# Designing a nanobody against the ENTH domain-containing protein of Phytophthora kernoviae

Target sequence: MNRQVLAEATSLHDGPVPVYLMEEIANTSKASARDAEKIADFMLGRLNKSNLNVKLKALQIISFCIREGGPAFTEAIREEEQELSAYLRT

Starting nanobody, numbered sequentially: QVQLQESGGGLVQPGGSLRLSCAASGSTFSILVFGWYRQAPGKQRELVAAIAELGIAVYADSVKGRFTISRDNAKNTVYLQMNSLKPEDTAVYYCTAIDPSGGGEYWGQGTQVTVSS

Backbone model:
Amino acid sequence: MNRQVLAEATSLHDGPVPVYLMEEIANTSKASARDAEKIADFMLGRLNKSNLNVKLKALQIISFCIREGGPAFTEAIREEEQELSAYLRT
Amino acid sequence: QVQLQESGGGLVQPGGSLRLSCAASGSTFSILVFGWYRQAPGKQRELVAAIAELGIAVYADSVKGRFTISRDNAKNTVYLQMNSLKPEDTAVYYCTAIDPSGGGEYWGQGTQVTVSS
């Protein structure tokens, strides 16, 4: 998956992310576990941007890919969320 | 298709706490991306926090460490726990939902939060 496509999908100004872009991202994550992990890492990185619109778009893509993407995507999201939660629990 | 009902607003002193609730009905709750927006008099509406499936959440810098968004899938309810409240937090708070599969956005009617001594 081209990082430029992922950056563009999270940088849209108006409305929700277009479904055709989310379908492309989800299909890529189904075709390759490595690509699923890379897409997950990219989206988690977008959540750290100070621009809340970018963060909201990333959440939308994550939610879509949990349902419509490959299982490696969901596992990568769970692993990162668990590590962050464990770190912050203290 | 999705209906959102906020509750829990009210008057509170600075330093106090409130918990807002948002009951959702209509569509499948778990896929929705929920958010809380607020609008103070004379200001633009702003995103405060958002939460997706698996509990992944983001926050505006102005509320980090004081506000916590959460969701209870069994009750179809989203919460905003607001601690260490300041007069600047005074606003109408709106619950929102985005259905990523359909591209729709949904808004509740809002609940007033007033932080005043």

All structures and binding outcomes here are computed predictions, not measurements.

## Step 1

Problem: Does changing I to L at position 56 and V to I at 58, both in CDR2, compromise target recognition?

Solution: No, predicted recognition improves, and both replacements are kept. Binder residue 56 moves from target L59 to I62 and E81. Binder residue 58 keeps target K55 and L59 and adds L52 and L56, probably covering this largely hydrophobic helix more fully.

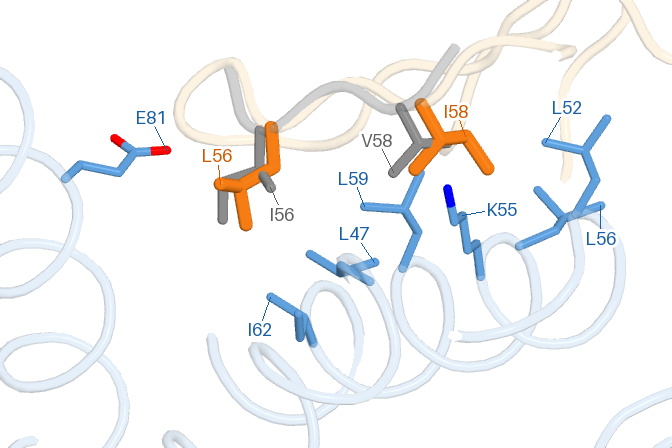
I to L at 56 and V to I at 58 near target L52, L56, L59, I62 and E81, with old side chains gray, new ones orange and target residues blue. Only one of the repeated predictions is pictured each time, with dashes for its possible hydrogen bonds; the text follows the consensus of the predictions, so the two can differ.

## Step 2

Problem: Sort F to S at position 29 (CDR1) with A to T at 57 (CDR2): stronger binder, weaker binder or no change?

Solution: Stronger, as predicted, so both carry forward. Unlike F29, binder S29 engages target R67 through a backbone hydrogen bond, while position 57 still makes no lasting contact. Binder I31 trades packing on target R67 for a backbone bond, and binder L32 gains target M22 and a backbone bond to S63, which binder P100 leaves. CDR1 seems to settle differently.

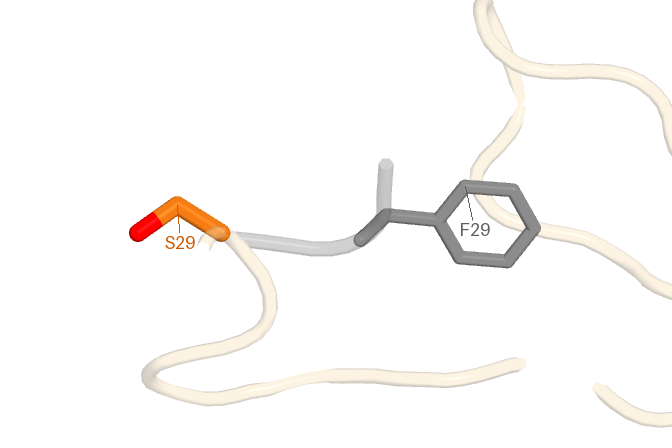
F to S at 29, with the old binder laid onto the new pose and no target residue near enough to draw.

## Step 3

Problem: Do S to T at position 29 and G to V at 103 (CDR3) leave the target bound more firmly?

Solution: No, less firmly in the model. Binder V103 reaches target V19, but binder residues 29 to 31 lose their backbone bonds to target R67, with S30 forming another hydrogen bond instead. Binder L32 also leaves target M22. The CDR1 disturbance probably outweighs the gain.

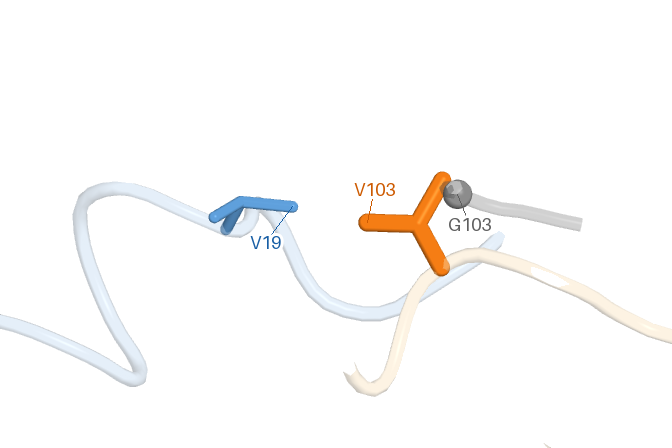
G to V at 103 beside target V19.

## Step 4

Problem: Would one anticipate weaker binding from L to R at position 56 with Y to W at 59, both in CDR2?

Solution: Yes, weaker binding is predicted. Binder R56 retains target L59, adds L47 and forms a salt bridge with E81, while binder residue 59 still only grazes target L52. Binder L32 loses its backbone bond to target S63. Placing a charge among leucines may cost more than the bridge repays.

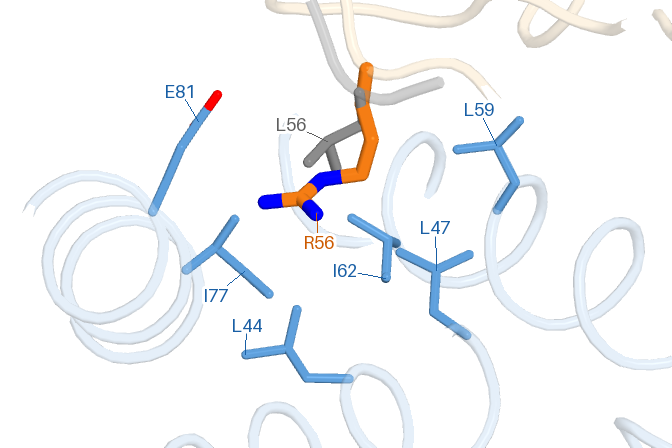
L to R at 56 among target L47, L59, I62 and E81.

## Step 5

Problem: Does L to H at position 32 in CDR1 compromise recognition?

Solution: Yes, predicted recognition suffers. Histidine keeps target S63, F64 and R67, even hydrogen bonding to R67, but loses M22. Binder S30 loses its backbone bond to target R67, and CDR3 loses packing against target P16. A polar ring seems less suited than leucine to this partly hydrophobic site.

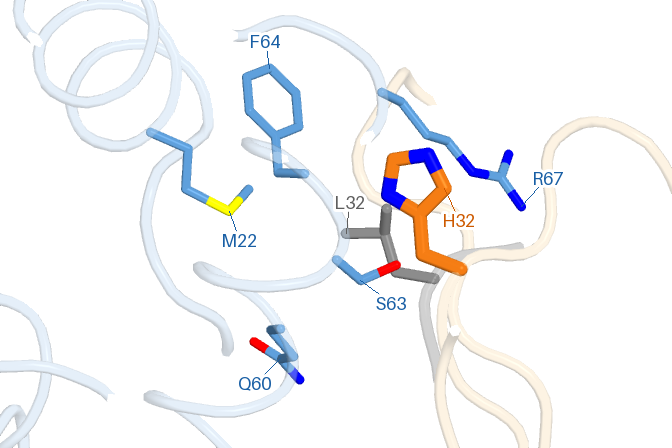
L to H at 32 near target M22, S63, F64 and R67.

## Step 6

Problem: Is S to Q at position 30 (CDR1) with A to L at 50 (CDR2) stronger, weaker or unchanged?

Solution: Far weaker, by prediction. Binder residue 30 loses its backbone bond to target R67. Binder L50 presses on target L59, which alanine only brushed, while binder L47 and I58 lose contacts with target leucines. The extra bulk may push these neighbours away.

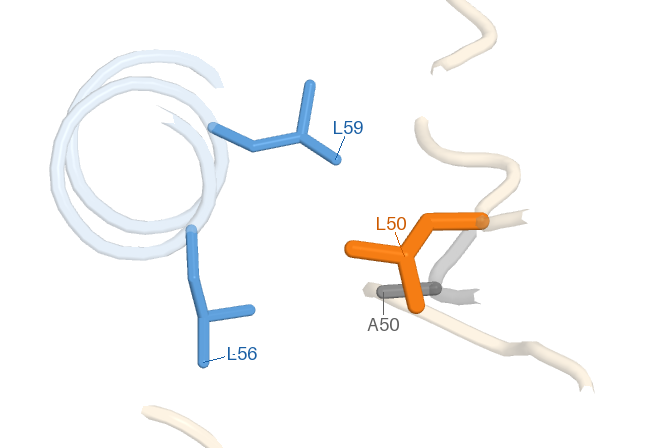
A to L at 50 beside target L56 and L59.

## Step 7

Problem: Does Y to G at position 59 hold the target more firmly than the best design so far?

Solution: No, about as firmly in the model, and tyrosine stays. Either residue merely skims target L52, suggesting that the ring contributes little.

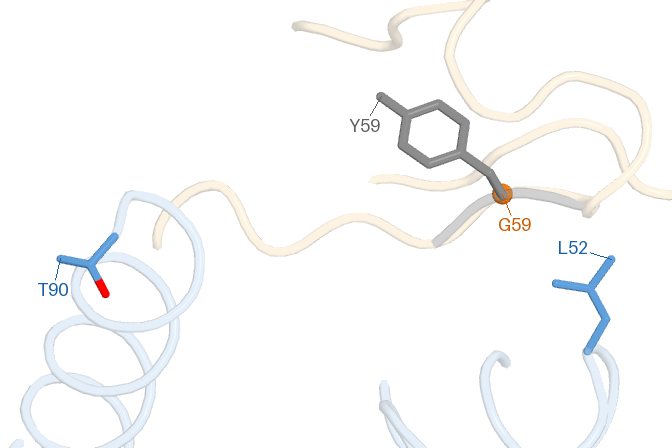
Y to G at 59 near target L52 and T90.

## Step 8

Problem: Would one expect E to D at position 53 in CDR2 to weaken binding?

Solution: No, better binding is predicted, and D53 is kept. It preserves packing on target S63 and I66 and the salt bridge to R67, and adds hydrogen bonds to S63, one involving backbone. The shorter acid apparently fits better, although binder S30 loses its bond to target R67 and binder L56 leaves target L59.

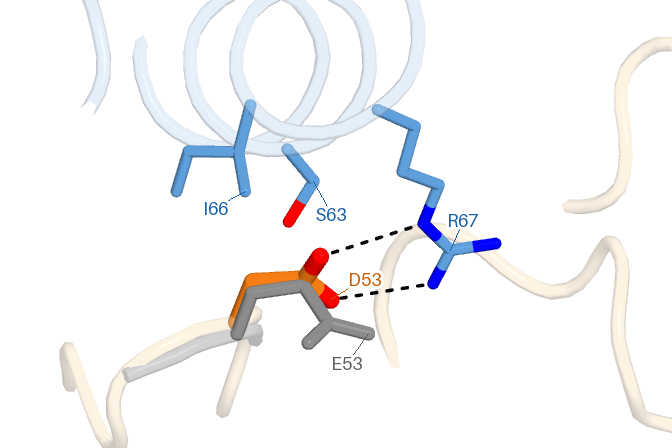
E to D at 53 beside target S63, I66 and R67.

## Step 9

Problem: Does A to M at position 50 with G to V at 104 (CDR3) compromise recognition?

Solution: Yes, modelled recognition declines. Binder M50 gains packing on target L56, but binder I58 loses target L52, again suggesting crowding. Binder V104 lacks glycine's faint contact with target P16, and binder I98 and P100 release target P16 and M22, respectively.

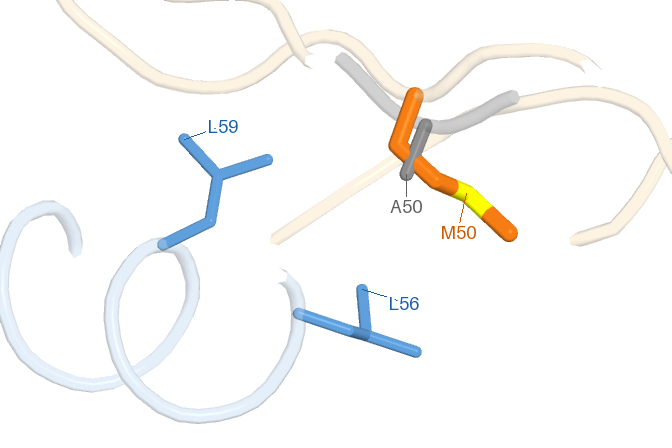
A to M at 50 beside target L56 and L59.

## Step 10

Problem: Where does E to F at position 105 in CDR3 belong: stronger, weaker or no change?

Solution: Essentially no change is predicted, so glutamate stays. The ring keeps target P16 and adds G15, perhaps offset as binder L56, I58 and I98 lose target E81, L47 and P16, respectively.

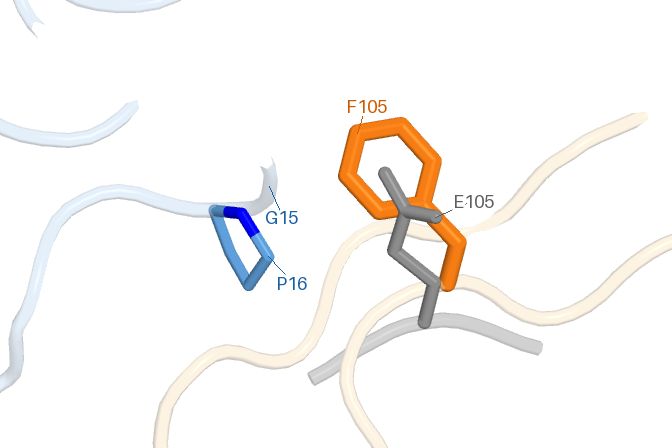
E to F at 105 beside target G15 and P16.

## Step 11

Problem: Is the target held more firmly after L to F at position 32 and I to T at 98 (CDR3)?

Solution: No, the predicted hold loosens. Binder F32 keeps leucine's contacts and adds target Q60. Binder I98 rested against target P16, L56 and Q60, whereas the smaller, polar threonine scarcely reaches Q60. Binder P100 also loses target M22. Either replacement could be responsible.

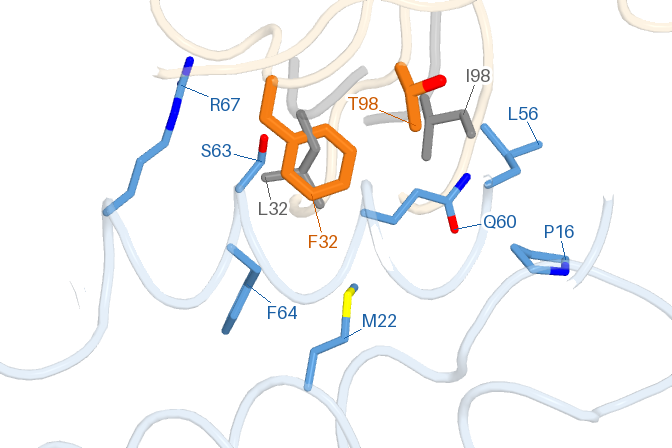
L to F at 32 and I to T at 98 near target P16, M22, L56, Q60 and F64.

## Step 12

Problem: Should D to E at position 53 with I to V at 98 bind less well?

Solution: Yes, weaker binding is expected. Binder E53 keeps the salt bridge to target R67 but loses the bonds to S63, reversing step 8. Binder V98 keeps target P16 and Q60 but falls short of L56, which may add to the loss.

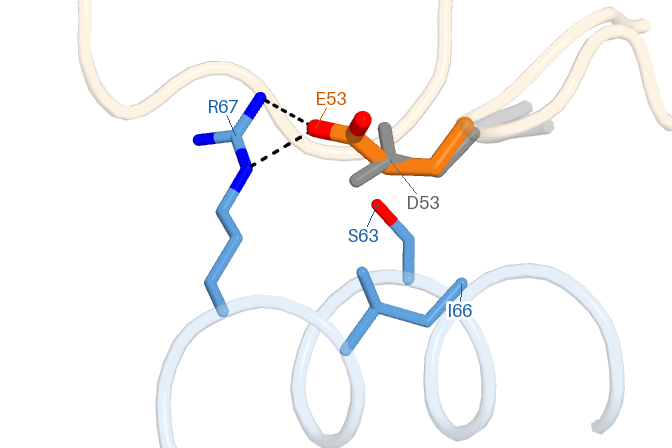
D to E at 53 beside target S63, I66 and R67.

## Step 13

Problem: Is recognition compromised by D to G at position 53 with L to I at 56?

Solution: Yes, predicted recognition worsens. Lacking a side chain, glycine gives up the salt bridge to target R67, the bonds to S63 and the packing on I66, a likely cause. Binder residue 56 shifts from target I62 and E81 back to L59.

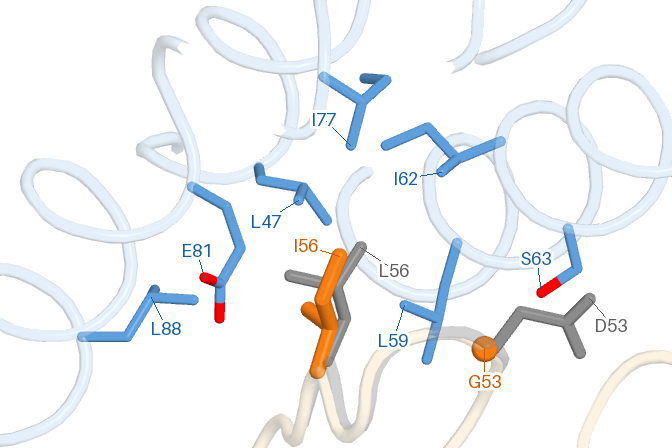
D to G at 53 and L to I at 56 near target L59, I62, S63 and E81.

## Step 14

Problem: Sort A to R at position 50 with P to V at 100 (CDR3): stronger, weaker or unchanged?

Solution: Much weaker in the model. Binder R50 contacts target L56, bringing bulk and charge to a hydrophobic surface, and binder I58 again loses target L52. Binder V100 hardly reaches target M22, where proline packed, and binder L32 loses it too. Both replacements plausibly contribute.

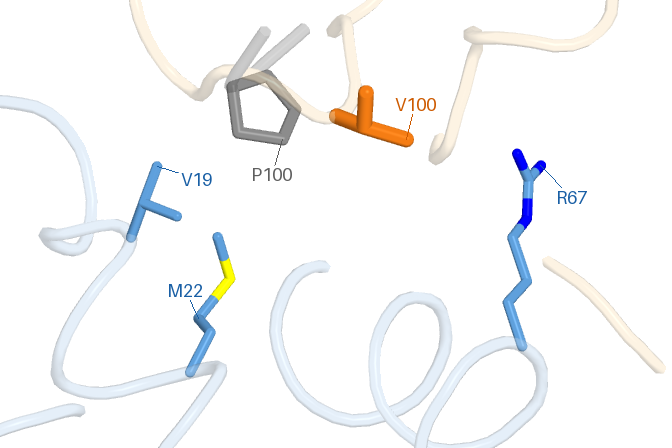
P to V at 100 near target V19, M22 and R67.

## Step 15

Problem: Do L to R at position 32 and G to S at 104 give a firmer hold?

Solution: No, the computed hold is far weaker. Binder R32 loses target M22, F64 and the backbone bond to S63, and sits near target R67, probably repelling it. Binder I31 and D53 lose their hydrogen bonds to the target, and binder S104 lacks glycine's light touch on target P16.

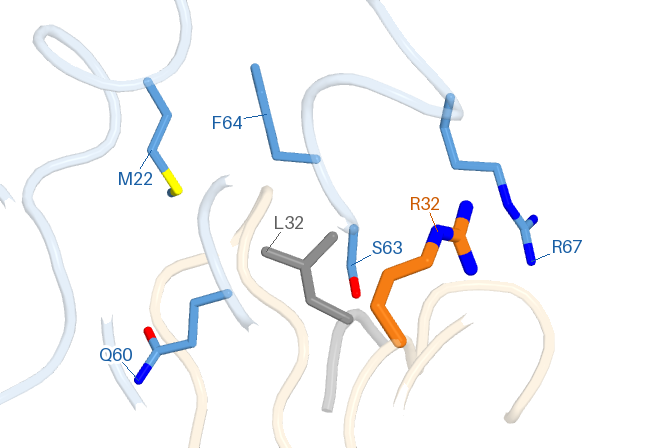
L to R at 32 near target M22, S63, F64 and R67.

## Step 16

Problem: Would one anticipate poorer binding from L to F at position 32 alone?

Solution: Yes, much poorer binding is predicted. Binder F32 keeps target S63, F64 and R67 but loses M22. Binder D53 loses a bond to target S63, and binder I98 leaves target L56. The ring may be too bulky. The contacts do not clearly explain why step 11, which included this replacement, suffers less.

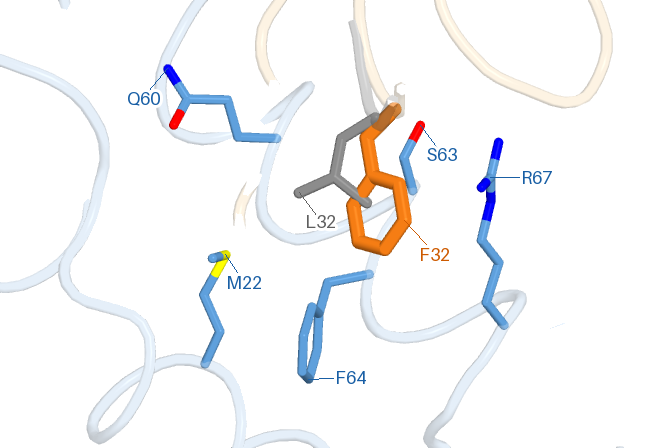
L to F at 32 near target M22, S63, F64 and R67.

## What this target wants

The best design combines steps 1, 2 and 8. It is predicted to bind far better than the start, with a confidently modelled interface.

Final sequence: QVQLQESGGGLVQPGGSLRLSCAASGSTSSILVFGWYRQAPGKQRELVAAIADLGLTIYADSVKGRFTISRDNAKNTVYLQMNSLKPEDTAVYYCTAIDPSGGGEYWGQGTQVTVSS

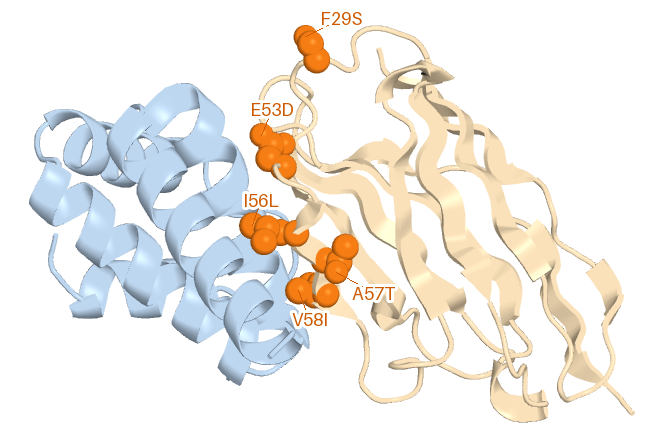
The final complex, with the target pale blue, the binder pale orange and side chains that differ from the start as orange spheres.

Around target S63 and R67, the predictions favor a short acid at binder position 53, leucine at 32 and CDR1 backbone hydrogen bonds, seen with serine at 29. Along the target's hydrophobic stretch from L47 to I62, they favor aliphatic side chains: binder L56, I58 and I98, although none was varied alone. Small A50 and the P100 contact with target M22 also appear worth keeping, again judging from paired replacements.

The predictions disfavor histidine, phenylalanine or arginine at binder position 32 and a longer acid at 53. They probably also disfavor glycine at 53, bulk at 50, arginine at 56 and smaller residues at 98. Binder positions 59 and 105 each tolerate the single replacement tried, without predicted gain.